The target is general transcription and DNA repair factor IIH subunit TFB5, from Magnoliopsida.

Target sequence: MVNATKGLFVSCDIPMAQFIVNLNASLPAAHKFIIHVLDSTHFFVQPDVAGMIRSAISEFRDQNSYEKPT

Starting antibody Fv, numbered sequentially along each chain: VH: EVKLVESGGGLVQPGGSLKLSCATSGFTFSDADFYWVRQNSEKRLEWVAFINYDGSDKFYADIVKGRFTISRDNAKNTLYLQMSRLKSEDTAMYYCTRAFPAISFDDKTPQTLEDWGQGTLVTVSA VL: DIQMTQTTSSLSASLGDRVTISCRASQDIGNYLNWYQQKPDGTVKLLIFYASNLYSGVPSRFSGSGSGTDYSLTISNLEQEDIATYFCQQSRSSPGTFGGGTKLEIL

In silico complex, binder last:
């Protein structure tokens, strides 16, 4: 068996980090996508969920009006 | 299996030109960002050039800027480095590397090199 | 540019030993530090990313530690296949710069 487990590195701010954690917690165990919590704002996730995460974050930003951290 | 195979290295005189190729397989080429990295005879590693997944962003080390051009052909799954006006200090083993995949929501993307080719040797000598 | 320093250029150890390789950055790099292994045949592999995280397929006898400007790679229970040169690299700022490498020789 080839152990070529690849992942996707995610870097974000604190509100988005909490959103990602909550999104992962809302999924059934078979669909959890966080491989590692690296620190409070950095994650290593399953590579096949990149599109889902991008879409969810985009919708989160639209619903919360623009407040971009500096 | 991810594979990156460089070719096109060789012996060239100062002022000459070479075009390096990196043939790839085992992943979706058009989703990946790439670097060229070189290692000199003293074993020091330095990045040379960067190209993103669709070729819209390219960056070069100051010491090669204006002389080297990175490019990609997504139809052929191949990365290139065109080298011109070569100098003796360009003598090195040249590696193509696939960037570690990342999403950044704070506009910071790490420069981590996930997969490396075996390298192709470029020697610039009179 | 952020400079990366590996003060030990060469290190000798015995099979089964535990060794630690150091790397220092010229400024805080926020755990954006990678470790690579280059075998004698020139093959390079990613070992550790984001200071302490093992890349897929890397043996658990490798570990990374540190923060801020000071980082270390630890190899436990040295094996013959661990004969290599080990490079650190900061991935915080462009250009992603490398340390000078630490060559590990066994016996």
């Amino acid at each position: 068996m080839v152990n070529a487990t690849k992942g996707l590195f995610v870097s974000c701010d604190i509100p988005m980090a909490q959103f990602i954690v909550n999104l992962n917690a809302s999924l059934p165990a078979a669909h959890k996508f966080i491989i590692h919590v690296l620190d409070s704002t950095h994650f290593f996730v399953q590579p096949d969920v990149a599109g889902m995460i991008r879409s969810a974050i985009s919708e989160f930003r639209d619903q919360n009006s623009y407040e971009k951290p500096t | 299996e991810v594979k990156l195979v460089e070719s096109g290295g060789g012996l060239v005189q100062p002022g000459g030109s070479l075009k390096l190729s990196c043939a790839t397989s085992g992943f979706t080429f058009s989703d990946a960002d790439f670097y060229w990295v070189r290692q000199n005879s003293e074993k020091r590693l330095e990045w040379v050039a960067f190209i993103n997944y669709d070729g819209s962003d390219k960056f070069y080390a100051d010491i090669v800027k204006g002389r080297f051009t990175i490019s990609r052909d997504n139809a052929k799954n191949t990365l290139y480095l065109q080298m011109s006006r070569l100098k003796s200090e360009d003598t090195a083993m040249y590696y193509c590397t696939r960037a570690f995949p990342a999403i950044s929501f704070d506009d910071k993307t790490p420069q981590t090199l996930e997969d490396w080719g075996q390298g192709t040797l470029v020697t610039v000598s009179a | 540019d952020i400079q990366m320093t590996q003060t030990t250029s060469s290190l000798s150890a015995s099979l089964g030993d535990r060794v630690t390789i150091s790397c220092r950055a010229s400024q805080d790099i926020g755990n954006y530090l990678n470790w690579y292994q280059q075998k004698p045949d020139g093959t390079v592999k990613l070992l550790i990313f984001y200071a302490s995280n093992l890349y897929s397929g890397v043996p658990s006898r490798f570990s990374g530690s540190g923060s801020g400007t000071d980082y270390s790679l630890t190899i436990s229970n040295l094996e013959q296949e661990d004969i290599a040169t080990y490079f650190c690299q900061q991935s915080r700022s462009s250009p992603g710069t490398f340390g000078g490498g630490t060559k590990l020789e066994i016996l």

All structures and binding outcomes here are computed rather than measured.

Following VH F105I, how does the binder compare with the template, our best design so far?

Result: It is predicted to bind comparably. In CDR-H3, VH Phe105 lies against target Val10, Cys12, Met16, Ile53 and Ile57. Isoleucine keeps Cys12, Met16 and the backbone hydrogen bonds to target Ser11 and Arg61. VH Ile103 picks up target Ile53, while VH Asp106 loses its contacts. The ring seems dispensable, but the template stays.

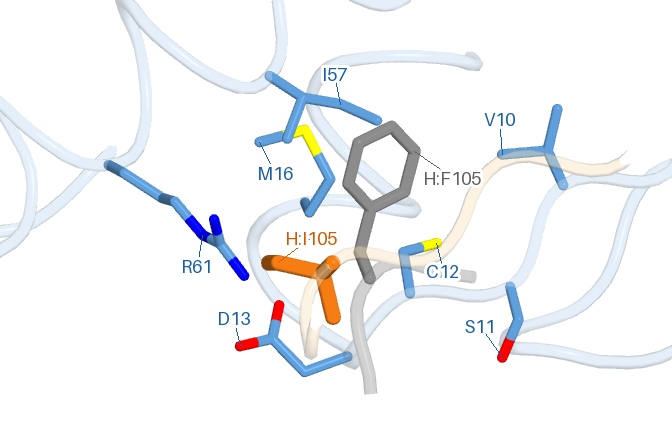
VH F105I near target Cys12, Met16 and Ile57, with the old side chain gray, the new one orange and target residues blue. Dashes in these pictures mark polar contacts in a single prediction; the text follows the consensus of the predictions, so the two can differ.

Does VL Y50K tend to improve or spoil binding?

Result: It tends to spoil it in the prediction. VL Tyr50, in CDR-L2, rests against target Phe9 and Leu38 and hydrogen-bonds to target Asp39 and His42. The lysine design cannot be placed reliably, but a flexible, charged chain probably substitutes poorly for a flat ring with a hydroxyl.

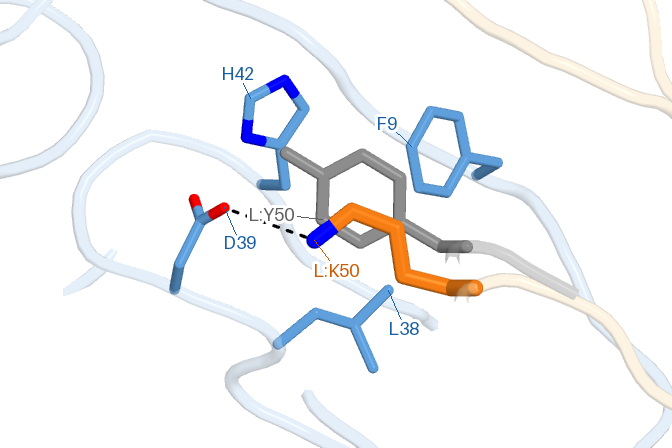
VL Y50K beside target Phe9, Leu38, Asp39 and His42.

What's the verdict on VH A102L together with VL F49H?

Result: Unfavourable, with weaker predicted binding. VH Ala102 and the framework residue VL Phe49 both touch target Phe9, and the latter also meets target Phe44. No dependable pose emerges. Leucine may crowd the site, or histidine may be too polar; we cannot separate the two.

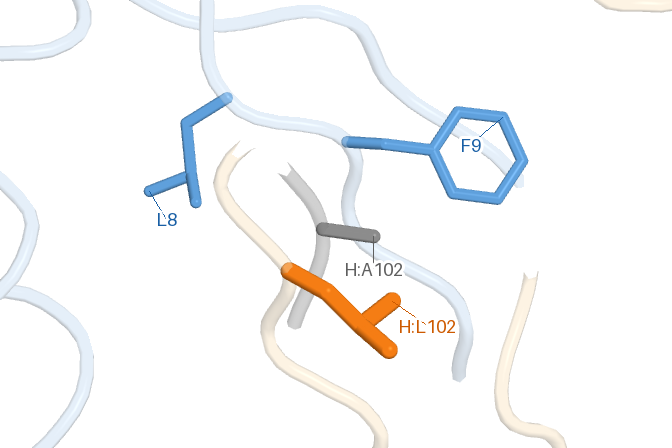
VH A102L beside target Leu8 and Phe9.

Should VH R98F be considered a downgrade from the template?

Result: No, it is essentially a lateral move in the model. VH Arg98 puts a positive charge near target Lys6, whereas phenylalanine makes ordinary contact with it. However, VH Phe100 trades target Phe9 and Phe44 for Leu8 and Pro47, and VH Pro101 loses its backbone bond to target Phe9. Gains and losses may cancel.

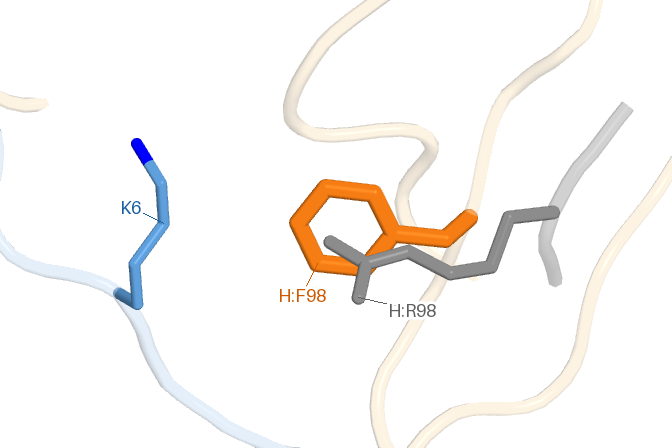
VH R98F beside target Lys6.

How does the binder compare with the template after VH D107W?

Result: It is expected to bind worse. VH Asp107 forms a salt bridge with target Lys68, which a bulky, neutral tryptophan cannot do. The new arrangement is uncertain, so blaming the lost charge is an inference.

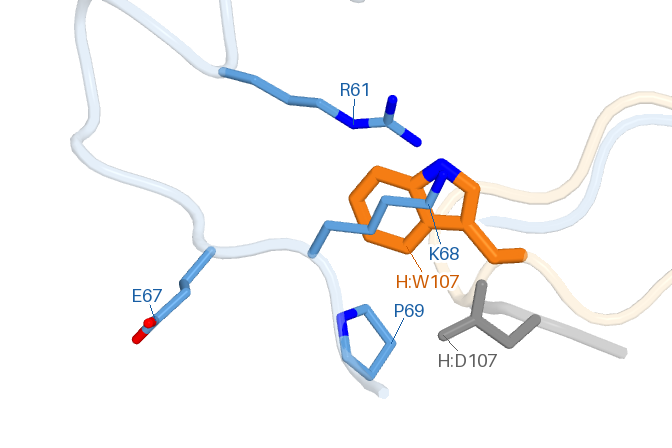
VH D107W with target Arg61, Glu67, Lys68 and Pro69.

Do VH A102M and VL Y50Q together help or harm binding?

Result: They are predicted to harm it, and the pose is unresolved. Methionine adds bulk where VH Ala102 meets target Phe9. Glutamine can form hydrogen bonds but lacks the ring that VL Tyr50 lays against target Phe9 and Leu38. Either could be responsible.

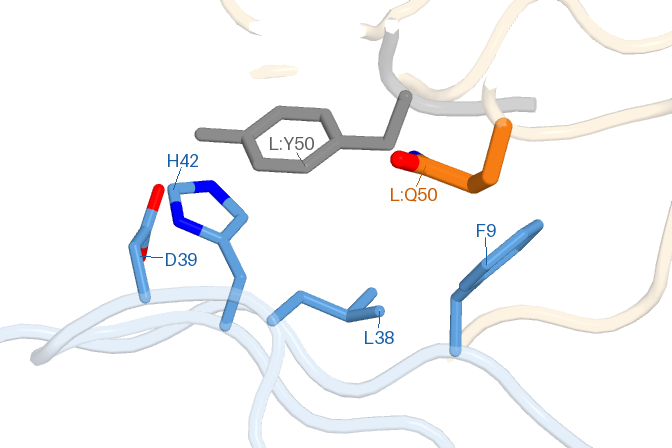
VL Y50Q beside target Phe9, Leu38, Asp39 and His42.

What's the verdict on VH F105T with VL Y55Q?

Result: Neutral, with computed binding about unchanged, although the pose shifts. VH Thr105 touches target Cys12 and Ile57 and keeps both backbone bonds, suggesting that the main chain matters more here than side-chain size. VL Gln55 only grazes target Lys6, to which the tyrosine hydrogen-bonds, and VL Ser56 gains contact with that lysine.

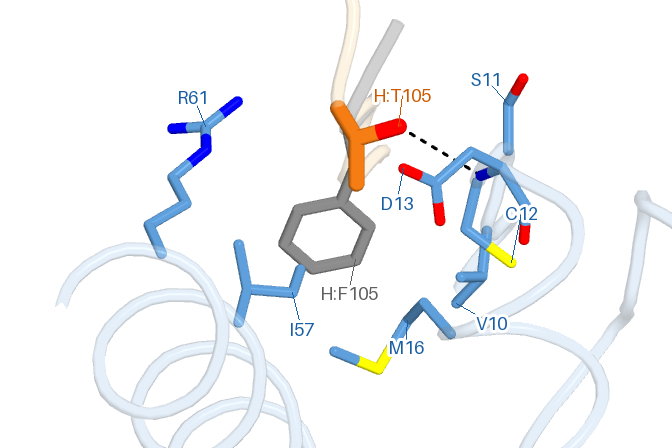
VH F105T near target Ser11, Cys12, Ile57 and Arg61.

Is VL F49V a step down?

Result: No, the prediction makes it a step sideways. Valine keeps target Phe9 but no longer reaches Phe44. As the pose moves, some contacts go, including VL Tyr32 with target Phe9, and others appear, including VH Ile103 with target Ile53. A smaller hydrophobic residue appears tolerable here.

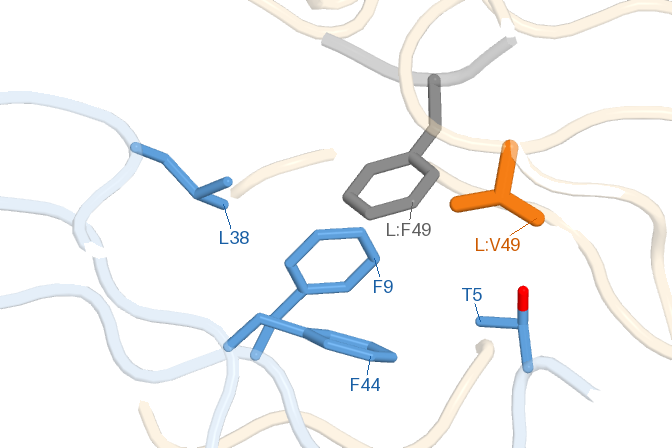
VL F49V near target Phe9, Leu38 and Phe44.

With both VH F105I and VL N53T, how does the binder compare with the template?

Result: It is predicted to bind better. VH Ile105 retains the backbone bonds and touches target Cys12 and Ile57. In CDR-L2, VL Asn53 contacts only target Leu38, while threonine also reaches His36. Since VH F105I alone is neutral, the threonine probably supplies the gain, perhaps because its branched side chain fits this strand surface, though it is never tested alone. Both changes enter the template.

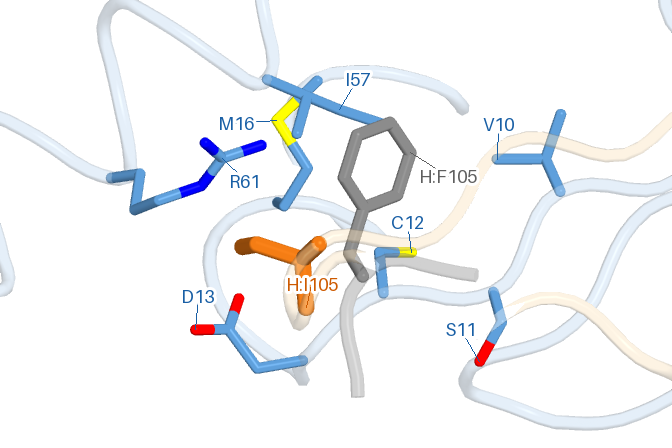
VH F105I near target Ser11, Cys12, Ile57 and Arg61.

Does VH F100M tend to improve or spoil binding?

Result: It improves predicted binding by a large margin. VH Phe100, in CDR-H3, touches target Phe9 and Phe44, while methionine touches only Phe44. The contacts do not explain the gain, though a flexible hydrophobic chain might settle more easily than a rigid ring. This design becomes the template.

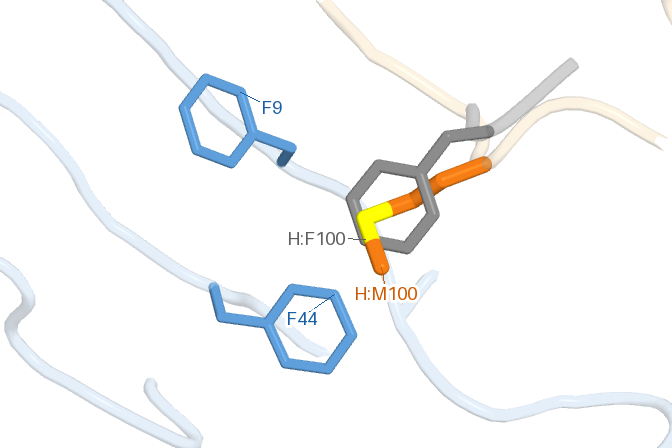
VH F100M beside target Phe9 and Phe44.

What's the verdict on VH F27W?

Result: Neutral, with much the same modelled binding. Neither ring at this CDR-H1 position makes lasting contact with the target. Elsewhere, target Lys6 leaves VL Tyr55 and sits near VH Arg98 and Asp115, a repulsion and a salt bridge that may offset each other.

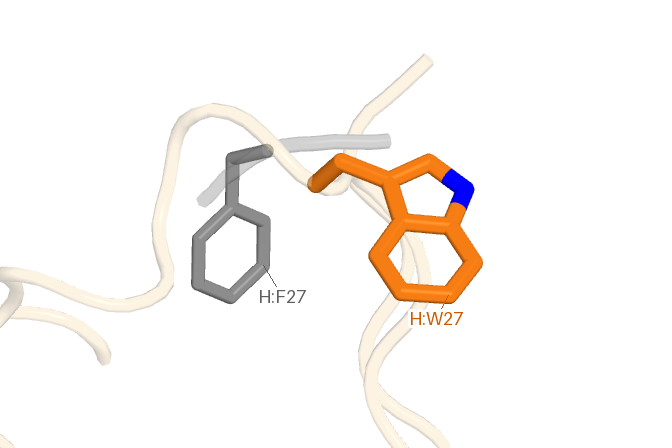
VH F27W, with the old binder laid onto the new pose and no target residue close enough to draw.

Should we count VH E114M as a downgrade?

Result: Yes, a predicted downgrade. VH Glu114 only brushes target Lys6 in this template, and methionine only brushes target Thr5, so direct contacts explain little. The glutamate forms a salt bridge with that lysine in the starting design, and its charge may still help at a distance.

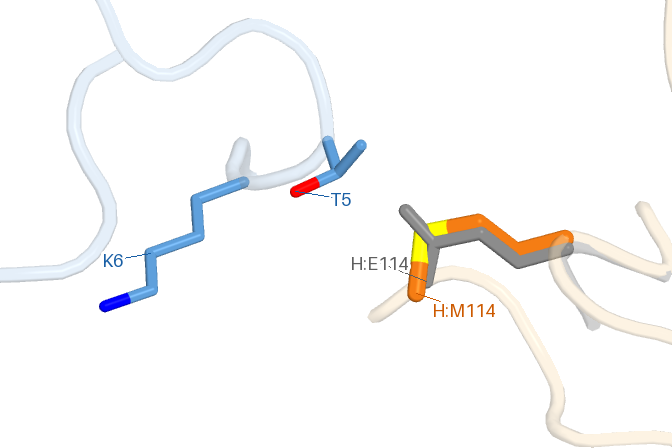
VH E114M near target Thr5 and Lys6.

Following VH R98K, how does the binder compare with the template?

Result: It is expected to bind comparably. VH Arg98 now just skims target Ala4, and lysine has no persistent partner. Target Lys6 gains a salt bridge with VH Asp115 and loses contact with VL Tyr55. Like the phenylalanine earlier, this suggests a tolerant position.

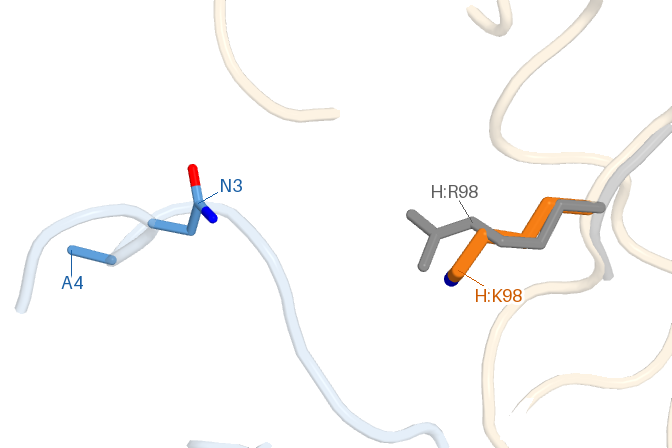
VH R98K near target Asn3 and Ala4.

Do VH S104A and VH P110L together improve or spoil binding?

Result: They seem to do neither in the model. Serine and alanine at VH 104 both touch the target only lightly, and leucine gives up the contact of VH Pro110 with target Phe9. Target Arg61 loses its backbone bond from VH Ile105 and its salt bridge with VH Asp107, the aspartate's partner in this template. The contacts do not show why this costs so little.

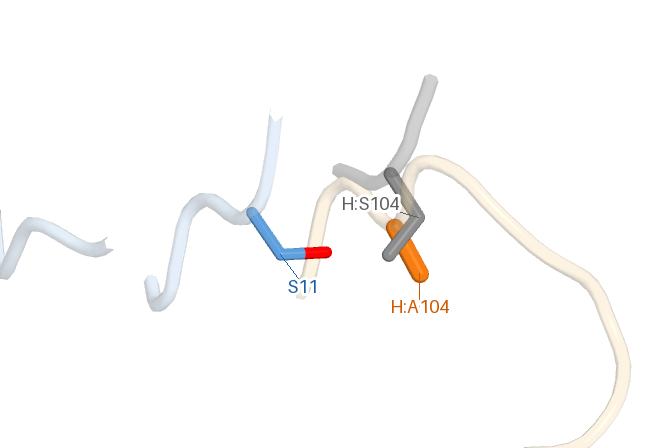
VH S104A beside target Ser11.

What's the verdict on VH P110V with VH E114Q?

Result: Unfavourable, with weaker computed binding. VH Val110 loses target Phe9, and VH Gln114, like the glutamate, scarcely reaches target Lys6. The same bonds to target Arg61 disappear as in the previous, neutral design. That casts suspicion on removing the charge at VH 114, in line with VH E114M, although neither change is isolated.

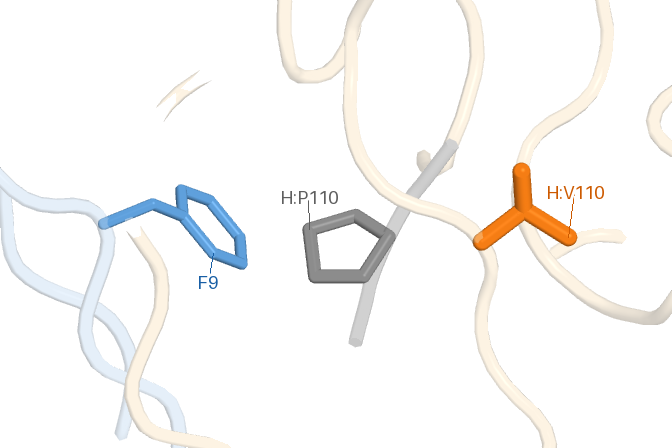
VH P110V beside target Phe9.

Is the design with VH I103D and VL T53Q a downgrade?

Result: Yes, a large one by prediction, with no trustworthy pose. VH Ile103 nestles among target Leu8, Ala50, Ile53 and Arg54, while its backbone pairs with target Phe9 and Ser11. Burying a carboxylate in that largely hydrophobic site would probably be costly, but glutamine may also disturb the fit of VL 53 against target His36 and Leu38.

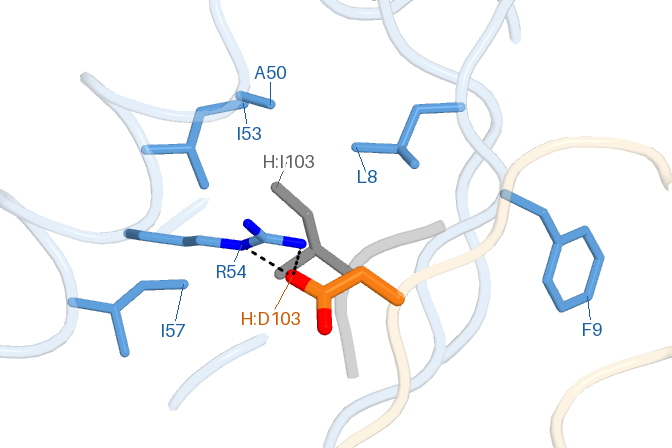
VH I103D among target Leu8, Ala50, Ile53 and Arg54.

How does the binder compare with the template after VL Y50R?

Result: It is predicted to bind far worse. Arginine keeps the tyrosine's target partners, Phe9, Leu38 and His42, and forms a salt bridge with Asp39. Elsewhere, contacts are lost with target Phe9, Asp13 and Arg61. As with lysine, the likely lesson is that a nearby acid cannot repay the loss of the ring and the cost of stripping water from a charge.

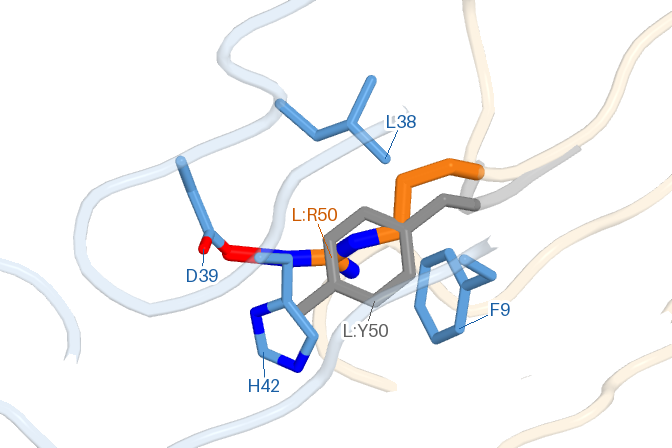
VL Y50R beside target Phe9, Leu38, Asp39 and His42.

Does VH I103L tend to improve or spoil binding?

Result: It tends to improve predicted binding. Leucine meets the same target residues, Leu8, Ala50, Ile53 and Arg54, and keeps the backbone bonds to target Phe9 and Ser11. The contacts give no reason for the gain, but moving the branch outward may suit the site's shape. The change is kept.

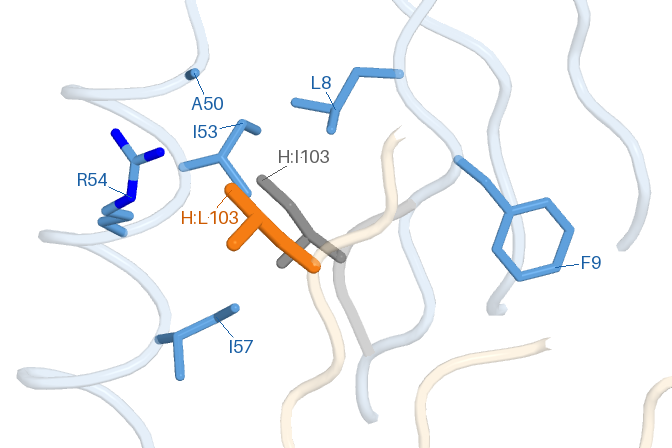
VH I103L among target Leu8, Ala50, Ile53 and Arg54.

The best design overall carries VH F100M, I103L and F105I with VL N53T. It is predicted to bind far better than the start, with a confidently modelled interface.

Final sequence: VH: EVKLVESGGGLVQPGGSLKLSCATSGFTFSDADFYWVRQNSEKRLEWVAFINYDGSDKFYADIVKGRFTISRDNAKNTLYLQMSRLKSEDTAMYYCTRAMPALSIDDKTPQTLEDWGQGTLVTVSA VL: DIQMTQTTSSLSASLGDRVTISCRASQDIGNYLNWYQQKPDGTVKLLIFYASTLYSGVPSRFSGSGSGTDYSLTISNLEQEDIATYFCQQSRSSPGTFGGGTKLEIL

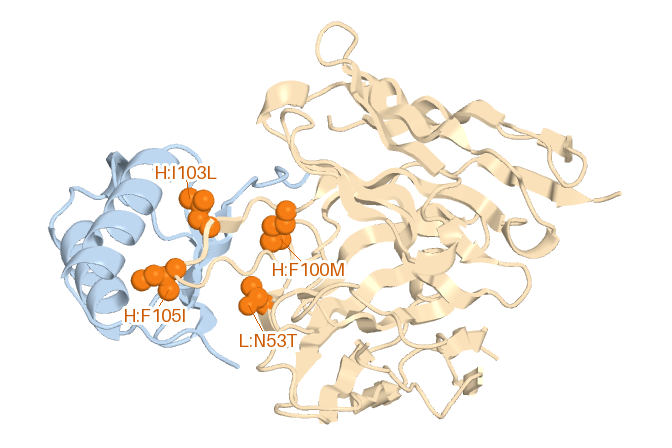
The whole final complex, with the target pale blue, the binder pale orange and side chains that differ from the start as orange spheres.

So what does this target want? The predictions favor a CDR-H3 whose backbone, at VH 101, 103 and 105, pairs with the target strand at Phe9 and Ser11. Along that loop they favor methionine at VH 100 against target Phe44, and leucine at VH 103 between the target's strand and helix. VH 105 accepts smaller side chains that preserve the backbone bonds.

On the light chain they favor tyrosine at VL 50, combining ring contact with hydrogen bonds to target Asp39 and His42. They also lean toward threonine at VL 53 and a hydrophobic residue at VL 49. At the edges they favor keeping the acids VH Asp107 and Glu114, near the target's basic residues.

They disfavor a positive charge at VL 50, even one that makes a salt bridge. Bulk at VH 102 and a charge at VH 103 also look best avoided, though that evidence comes only from paired changes.